# Designing a minibinder against a hemerythrin-like protein

The target is a hemerythrin-like domain-containing protein from Bacteroidota: MFTWNEKYSVGFDEIDTQHKKFLILTDEVRDLIGKGEHENTVLNKVNELFNYAKWHFDTENIYMKKCRYEYVEEHSNEHKKIIEKIQVLRNDLGKFDADFGTELMLLVKDWFLNHLLTTDRKLYNCIKERNMEDEIIFDK

The starting binder has 81 residues in four helices: GIEEIIEEIREAVRNRDRARYERAVDELERRVAIASLEDPELERRYLAALEALGHDPDPDVGFAGRRLYFRALARIAKLRQ

Predicted complex (target, then binder):
Amino acid sequence: MFTWNEKYSVGFDEIDTQHKKFLILTDEVRDLIGKGEHENTVLNKVNELFNYAKWHFDTENIYMKKCRYEYVEEHSNEHKKIIEKIQVLRNDLGKFDADFGTELMLLVKDWFLNHLLTTDRKLYNCIKERNMEDEIIFDK
Amino acid sequence: GIEEIIEEIREAVRNRDRARYERAVDELERRVAIASLEDPELERRYLAALEALGHDPDPDVGFAGRRLYFRALARIAKLRQ
Repeated sequence: MFTWNEKYSVGFDEIDTQHKKFLILTDEVRDLIGKGEHENTVLNKVNELFNYAKWHFDTENIYMKKCRYEYVEEHSNEHKKIIEKIQVLRNDLGKFDADFGTELMLLVKDWFLNHLLTTDRKLYNCIKERNMEDEIIFDK
Repeated sequence: GIEEIIEEIREAVRNRDRARYERAVDELERRVAIASLEDPELERRYLAALEALGHDPDPDVGFAGRRLYFRALARIAKLRQ
């Protein structure tokens, strides 16, 4: 039941759409766990979230590289922390009761939302200030 | 068709041909907008092709595909408001 708030926007519709999909996937995992869905069904959705997160963070790594962004390490460390939490659930799904699993996903969601408001905002403001949106594909 | 326009985009990116890329993307986005209003099956096929382009092993092609896919999703959502 996530409701998007425009304060989470980074000013690029395609990136905002990627962020929304991440949040939707976290809610779907949480819902499946909370309903007591079969372990294989939950694991499939967790794998979808994991792979999507890596795909999205790869997009941001490309932006950081092309912009010669000063705070690459800080940003990448936040990505790593989010991935590690998803990986805990992915690796140990059968060991957790539903309450722990749903709370872990809520933690992932809250960390990601804070990431948008802080670390991502800095990156995408830098991209806007340097006018790099379309140059990334064709920059040597 | 779908395959031809996707290949045009892929080749434009591989060859670093910005003008060719821009023309192909303009045409692609026009076709996706029309499909989203008139032909849900065709829309689905375009979106699947763009998603697949976003996974291209060439990093520049994959990046372009991801941008186009999510831009298409955002625009379709706006058209349906």

The largely helical site includes the target's hydrophobic Y52, W55, I62, Y63, I136, I137 and F138, along with its acidic D13, E14, D58, D134 and E135. The binder meets it mainly through helix 4.

Every structure and binding effect described here is computed, not measured. Each design is compared with the parent sequence, the best one so far.

## 1. R16H, H55M, F70L

Q: How would R16H, H55M and F70L change the binder's engagement with the target?

A: Predicted engagement weakens greatly. In the parent, loop residue R16 hydrogen-bonds to the target's backbone, H55 on helix 3 rests against target W55, and F70 on helix 4 nestles among target E14, T17, Q18, Y52 and W55. The variant cannot be placed reliably, and no single substitution can be blamed. The parent stays.

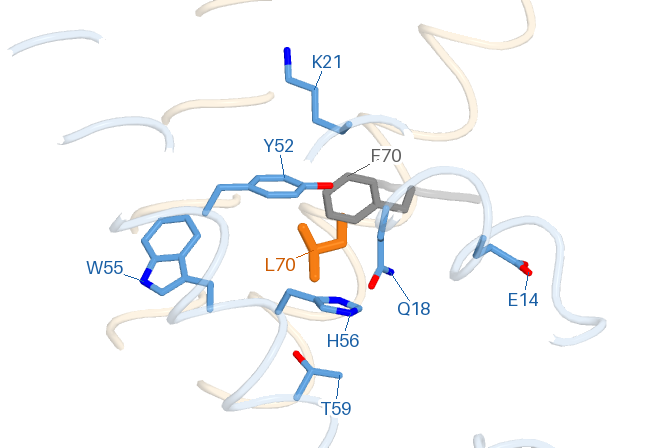
F70L near target Q18, Y52 and W55, with the old side chain gray, the new one orange and target residues blue. Here and below, any dashes link polar atoms that lie close in one sampled model; the text counts only contacts that most of the models share.

## 2. V25A, D60E

Q: With V25A and D60E in the binder, would the complex be more or less stable?

A: More stable, by prediction, and this becomes the parent sequence. On helix 4, D60 only grazes target I137, whereas the longer E60 forms a salt bridge with target K66. Position 25 on helix 2 has no lasting contact either way. The bridge plausibly helps, but other contacts shift too and neither substitution is tested alone.

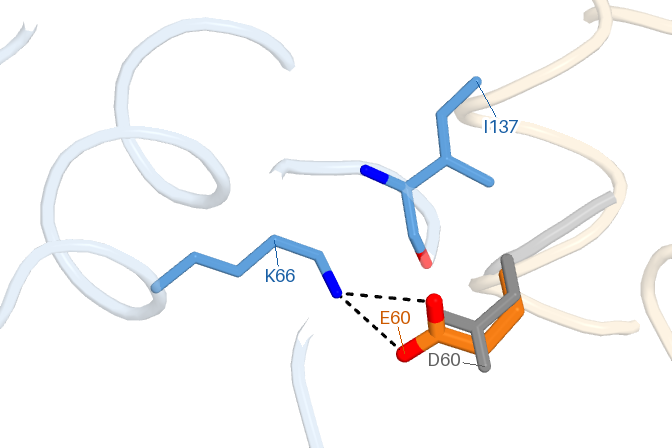
D60E with target K66 and I137.

## 3. R66F, A74I

Q: Do R66F and A74I weaken or strengthen binding?

A: They weaken predicted binding and are dropped. On helix 4, R66 lies against target W55, pairs with D58 and hydrogen-bonds to T59, while binder A74 touches target D13. The variant sits elsewhere, with F66 against target T102, M105 and L106, and I74 against target D97 and A98. Losing arginine's polar bonds may contribute to the move.

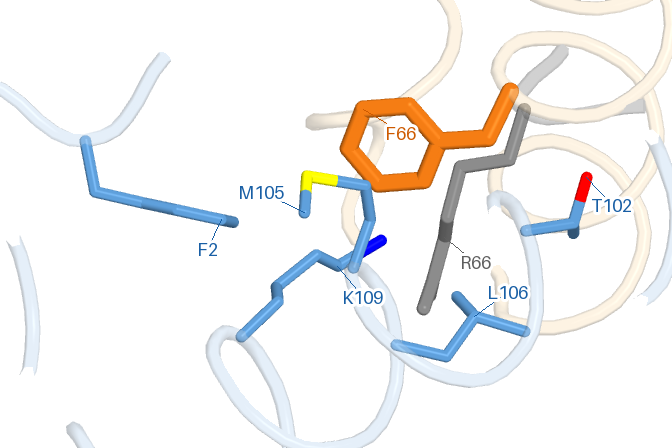
R66F with target T102, M105 and L106, the parent overlaid on the variant.

## 4. F70I

Q: How would F70I change engagement?

A: Modelled engagement falls sharply, so the parent stays. No dependable bound arrangement emerges. Isoleucine is hydrophobic too, but its shorter, branched side chain probably cannot replace a flat ring against target Y52 and W55.

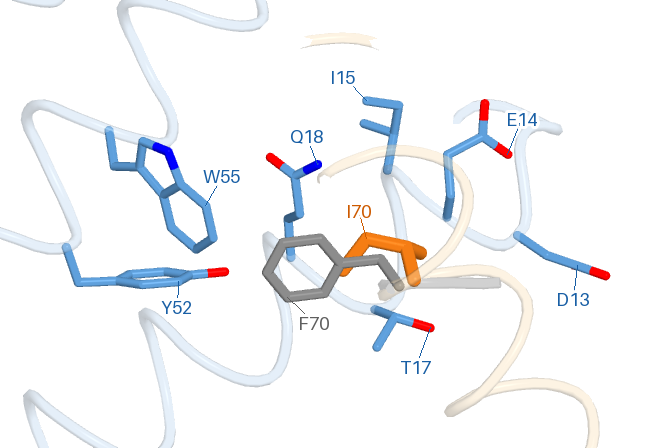
F70I overlaid on the parent complex, near target Y52 and W55.

## 5. H55L, F63L

Q: Would H55L and F63L make the complex more or less stable?

A: Much less stable in the prediction, and neither is kept. F63 on helix 4 fits among target T59, I62, Y63, K66, I136 and I137, while binder H55 meets target W55. Leucines may fill these spaces poorly, though the variant's placement is uncertain and the effects cannot be separated.

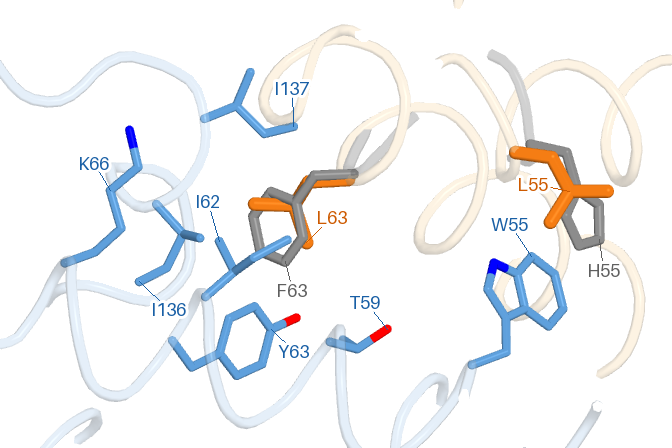
F63L and H55L with target W55, I62, Y63 and I137.

## 6. V13P, L73H

Q: Do V13P and L73H weaken or strengthen binding?

A: They greatly weaken expected binding and are discarded. V13 on helix 1 brushes target F138, and L73 on helix 4 leans on target T17. The variant finds no clear position. Proline could disrupt the helix, histidine could spoil a nonpolar contact, or both.

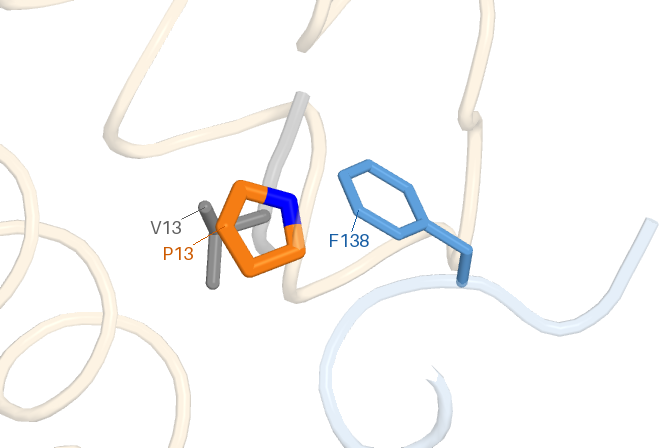
V13P beside target F138.

## 7. R18W

Q: What would R18W do to engagement?

A: Predicted engagement is far weaker, so R18 stays. From helix 2, this arginine forms a salt bridge with target E135 and lies along target F138. The variant cannot be positioned with confidence, perhaps because tryptophan removes the charge and adds rigid bulk.

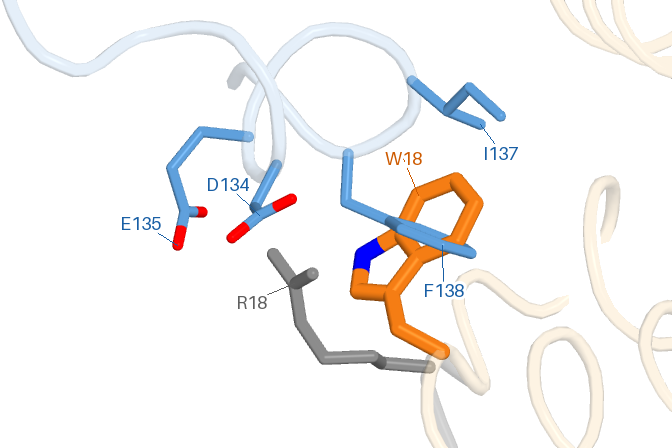
R18W overlaid on the parent complex, near target E135 and F138.

## 8. A12K, R16H, A74I

Q: If A12K, R16H and A74I went in, would the complex be more or less stable?

A: Far less stable, as computed, and the parent stands. Position 12 on helix 1 skims target F138 before and after. H16 loses arginine's hydrogen bonds to the backbone of target I137 and F138. The larger I74 reaches beyond target D13 to E14 and T17, while binder F70 loses touch with E14. Added contact in one place may not repay losses elsewhere.

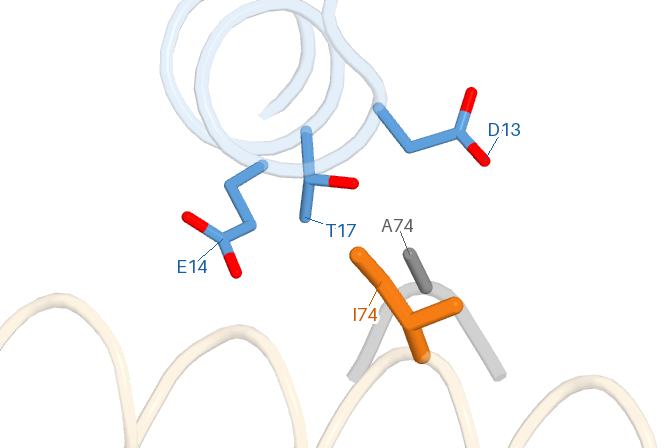
A74I with target D13, E14 and T17.

## 9. Y21L, R71Y

Q: Do Y21L and R71Y weaken or strengthen binding?

A: They weaken modelled binding severely and are not kept. Y21 on helix 2 covers target I137 and F138, and R71 on helix 4 rests against target E14. Losing the ring at 21 or the charge at 71 could matter, but there is no trustworthy complex to inspect.

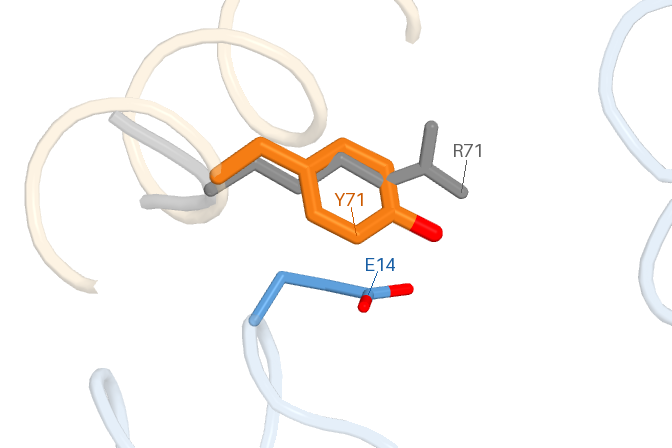
R71Y overlaid on the parent complex, beside target E14.

## 10. H55I

Q: How would H55I alter engagement?

A: Computed engagement drops steeply, leaving the parent in place. The variant has no well-defined fit. Histidine's flat ring may suit target W55 better than a branched chain does, consistent with the designs containing H55M and H55L.

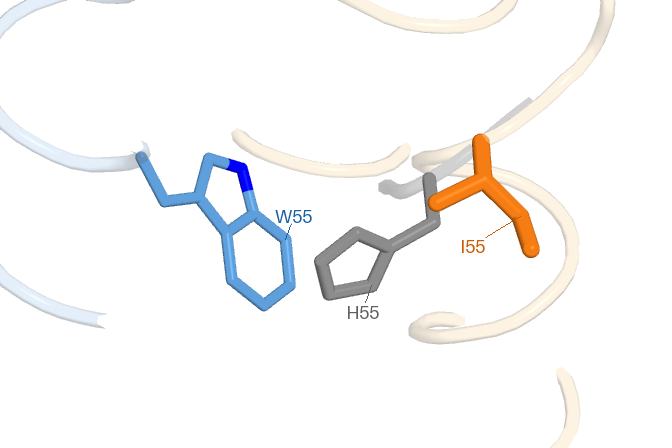
H55I beside target W55.

## 11. E22R

Q: Would E22R make the complex more or less stable?

A: More stable, by prediction, and it joins the parent sequence. Neither residue at this helix 2 position holds a steady target contact. However, binder Y21 now touches target D134, and binder R67 and R71 form salt bridges to it, while R66 loses a hydrogen bond to the target's backbone. The charge reversal may ease the approach to this acidic surface.

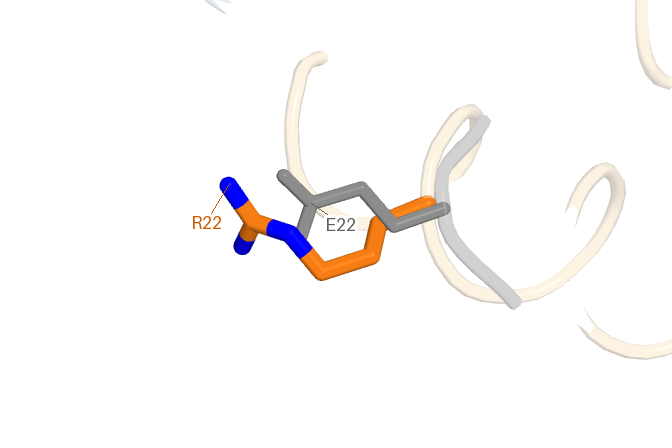
E22R, with no target residue close enough to draw.

## 12. D17N, R66Y, F70M

Q: Do D17N, R66Y and F70M weaken or strengthen binding?

A: Predicted binding is much weaker, and all are dropped. Loop residue D17 only grazes target F138. Tyrosine cannot reproduce R66's salt bridge to target D58, and methionine lacks the ring F70 sets against target Y52 and W55. With the variant's placement unresolved, these remain possible causes.

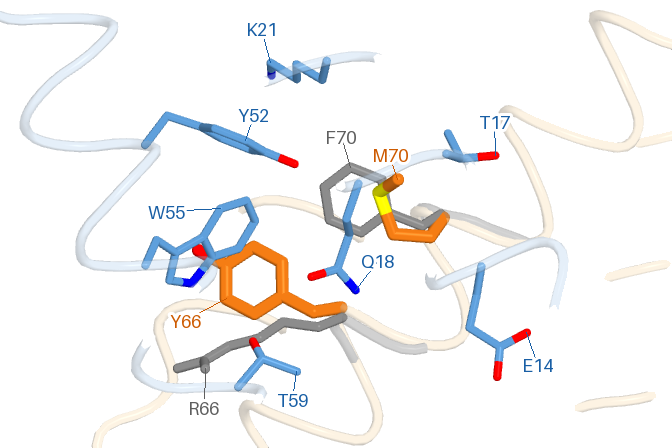
F70M and R66Y overlaid on the parent complex, near target Y52, W55 and T59.

## 13. R16Y, H55W, R66E

Q: How would R16Y, H55W and R66E change engagement?

A: Expected engagement weakens greatly, so the parent stays. The binder repositions: residue 16 leaves target F138 for K21, N51, Y52 and W55, while binder positions 55 and 66 lose their hold. Repulsion between the new E66 and target D58 is one plausible contributor.

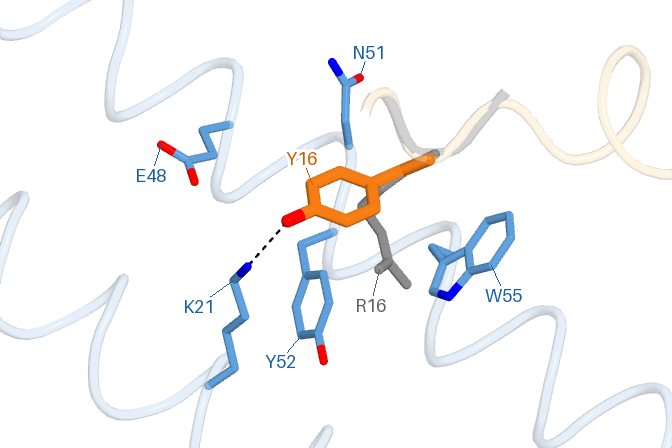
R16Y with target K21, N51, Y52 and W55, the parent overlaid on the variant.

## 14. R16N, D26E, R71N

Q: With R16N, D26E and R71N, would the complex be more or less stable?

A: More stable, as modelled, and all enter the parent sequence. N16 keeps only a glancing contact with target F138, and position 26 on helix 2 still has no steady partner. N71 trades salt bridges with target E14 and D134 for a hydrogen bond to E14's backbone. Meanwhile binder R22 pairs with target E135, R66 regains its bond to the backbone of target W55, and R67 settles against target E14. These gains may outweigh the losses, though credit belongs to the combination.

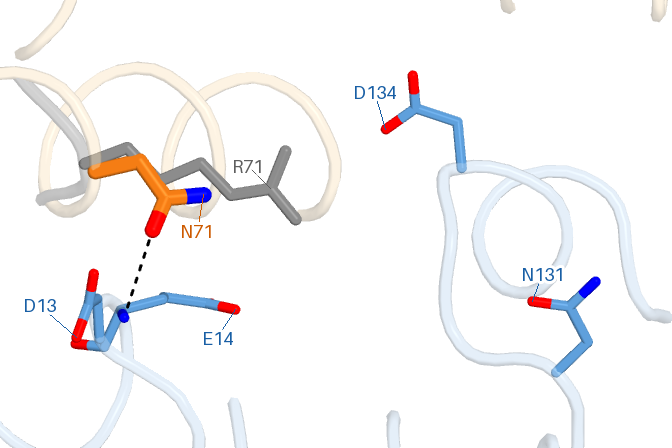
R71N with target D13, E14 and D134.

## 15. N16R, R18H, R67I

Q: Do N16R, R18H and R67I weaken or strengthen binding?

A: They sharply weaken predicted binding and are discarded. R16 recovers its bond to the backbone of target F138, but H18 loses the bridge to target E135. On helix 4, I67 touches only target I137, giving up arginine's bridges to target E14 and D134 and its hydrogen bonds to Y63 and the E133 backbone. The lost polar network probably dominates.

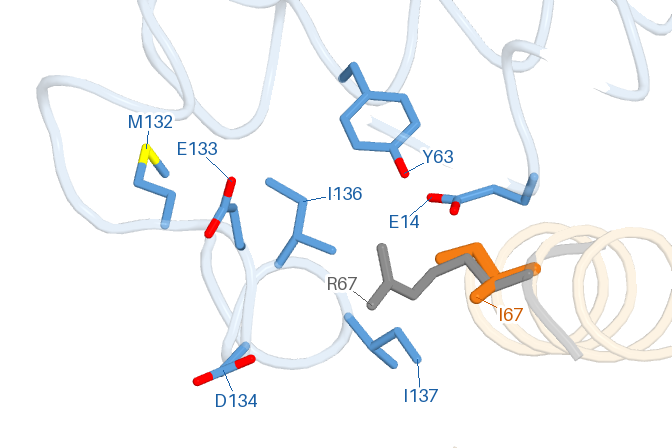
R67I with target E14, Y63, E133, D134 and I137.

## 16. D56E

Q: How would D56E change engagement?

A: It weakens computed engagement, so D56 stays. Neither residue at this loop position makes lasting contact with the target, and the contacts do not explain the result.

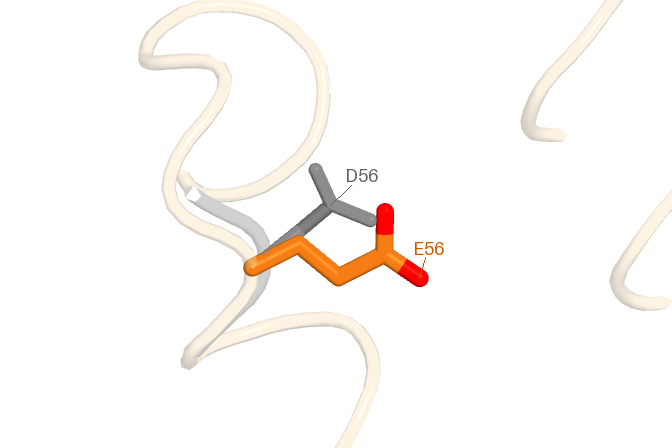
D56E, with no target residue close enough to draw.

## The resulting binder

Design 14 is the overall best, carrying R16N, E22R, V25A, D26E, D60E and R71N. It is predicted to bind far better than the start, with a confidently modelled interface.

Its sequence: GIEEIIEEIREAVRNNDRARYRRAAEELERRVAIASLEDPELERRYLAALEALGHDPDPEVGFAGRRLYFNALARIAKLRQ

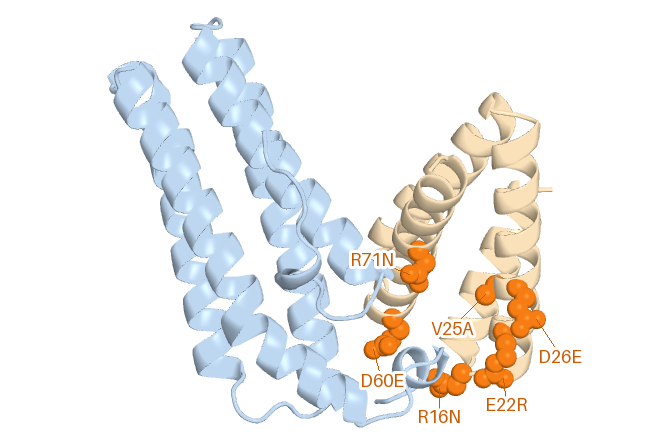
The whole complex, with the target pale blue, the binder pale orange and the changed side chains as orange spheres.

## What this target wants

The predictions favor rings against the target's hydrophobic surface: binder F70 by target Y52 and W55, and binder H55 on that same tryptophan. Binder F63 and Y21 appear to serve similarly near target I137, though they are only changed alongside other residues.

They also favor complementary charges: binder arginines at 18 and 22 for target E135, at 66 for D58, and at 67 for E14 and D134, plus glutamate at 60 for target K66. Binder positions 16 and 71 accept asparagine, at least in combination.

Designs fare poorly in the predictions when they replace these rings with aliphatic chains or remove the arginines at 18, 66 or 67. Proline in helix 1 is also suspect, and even a conservative substitution in the loop at 56 can carry a cost.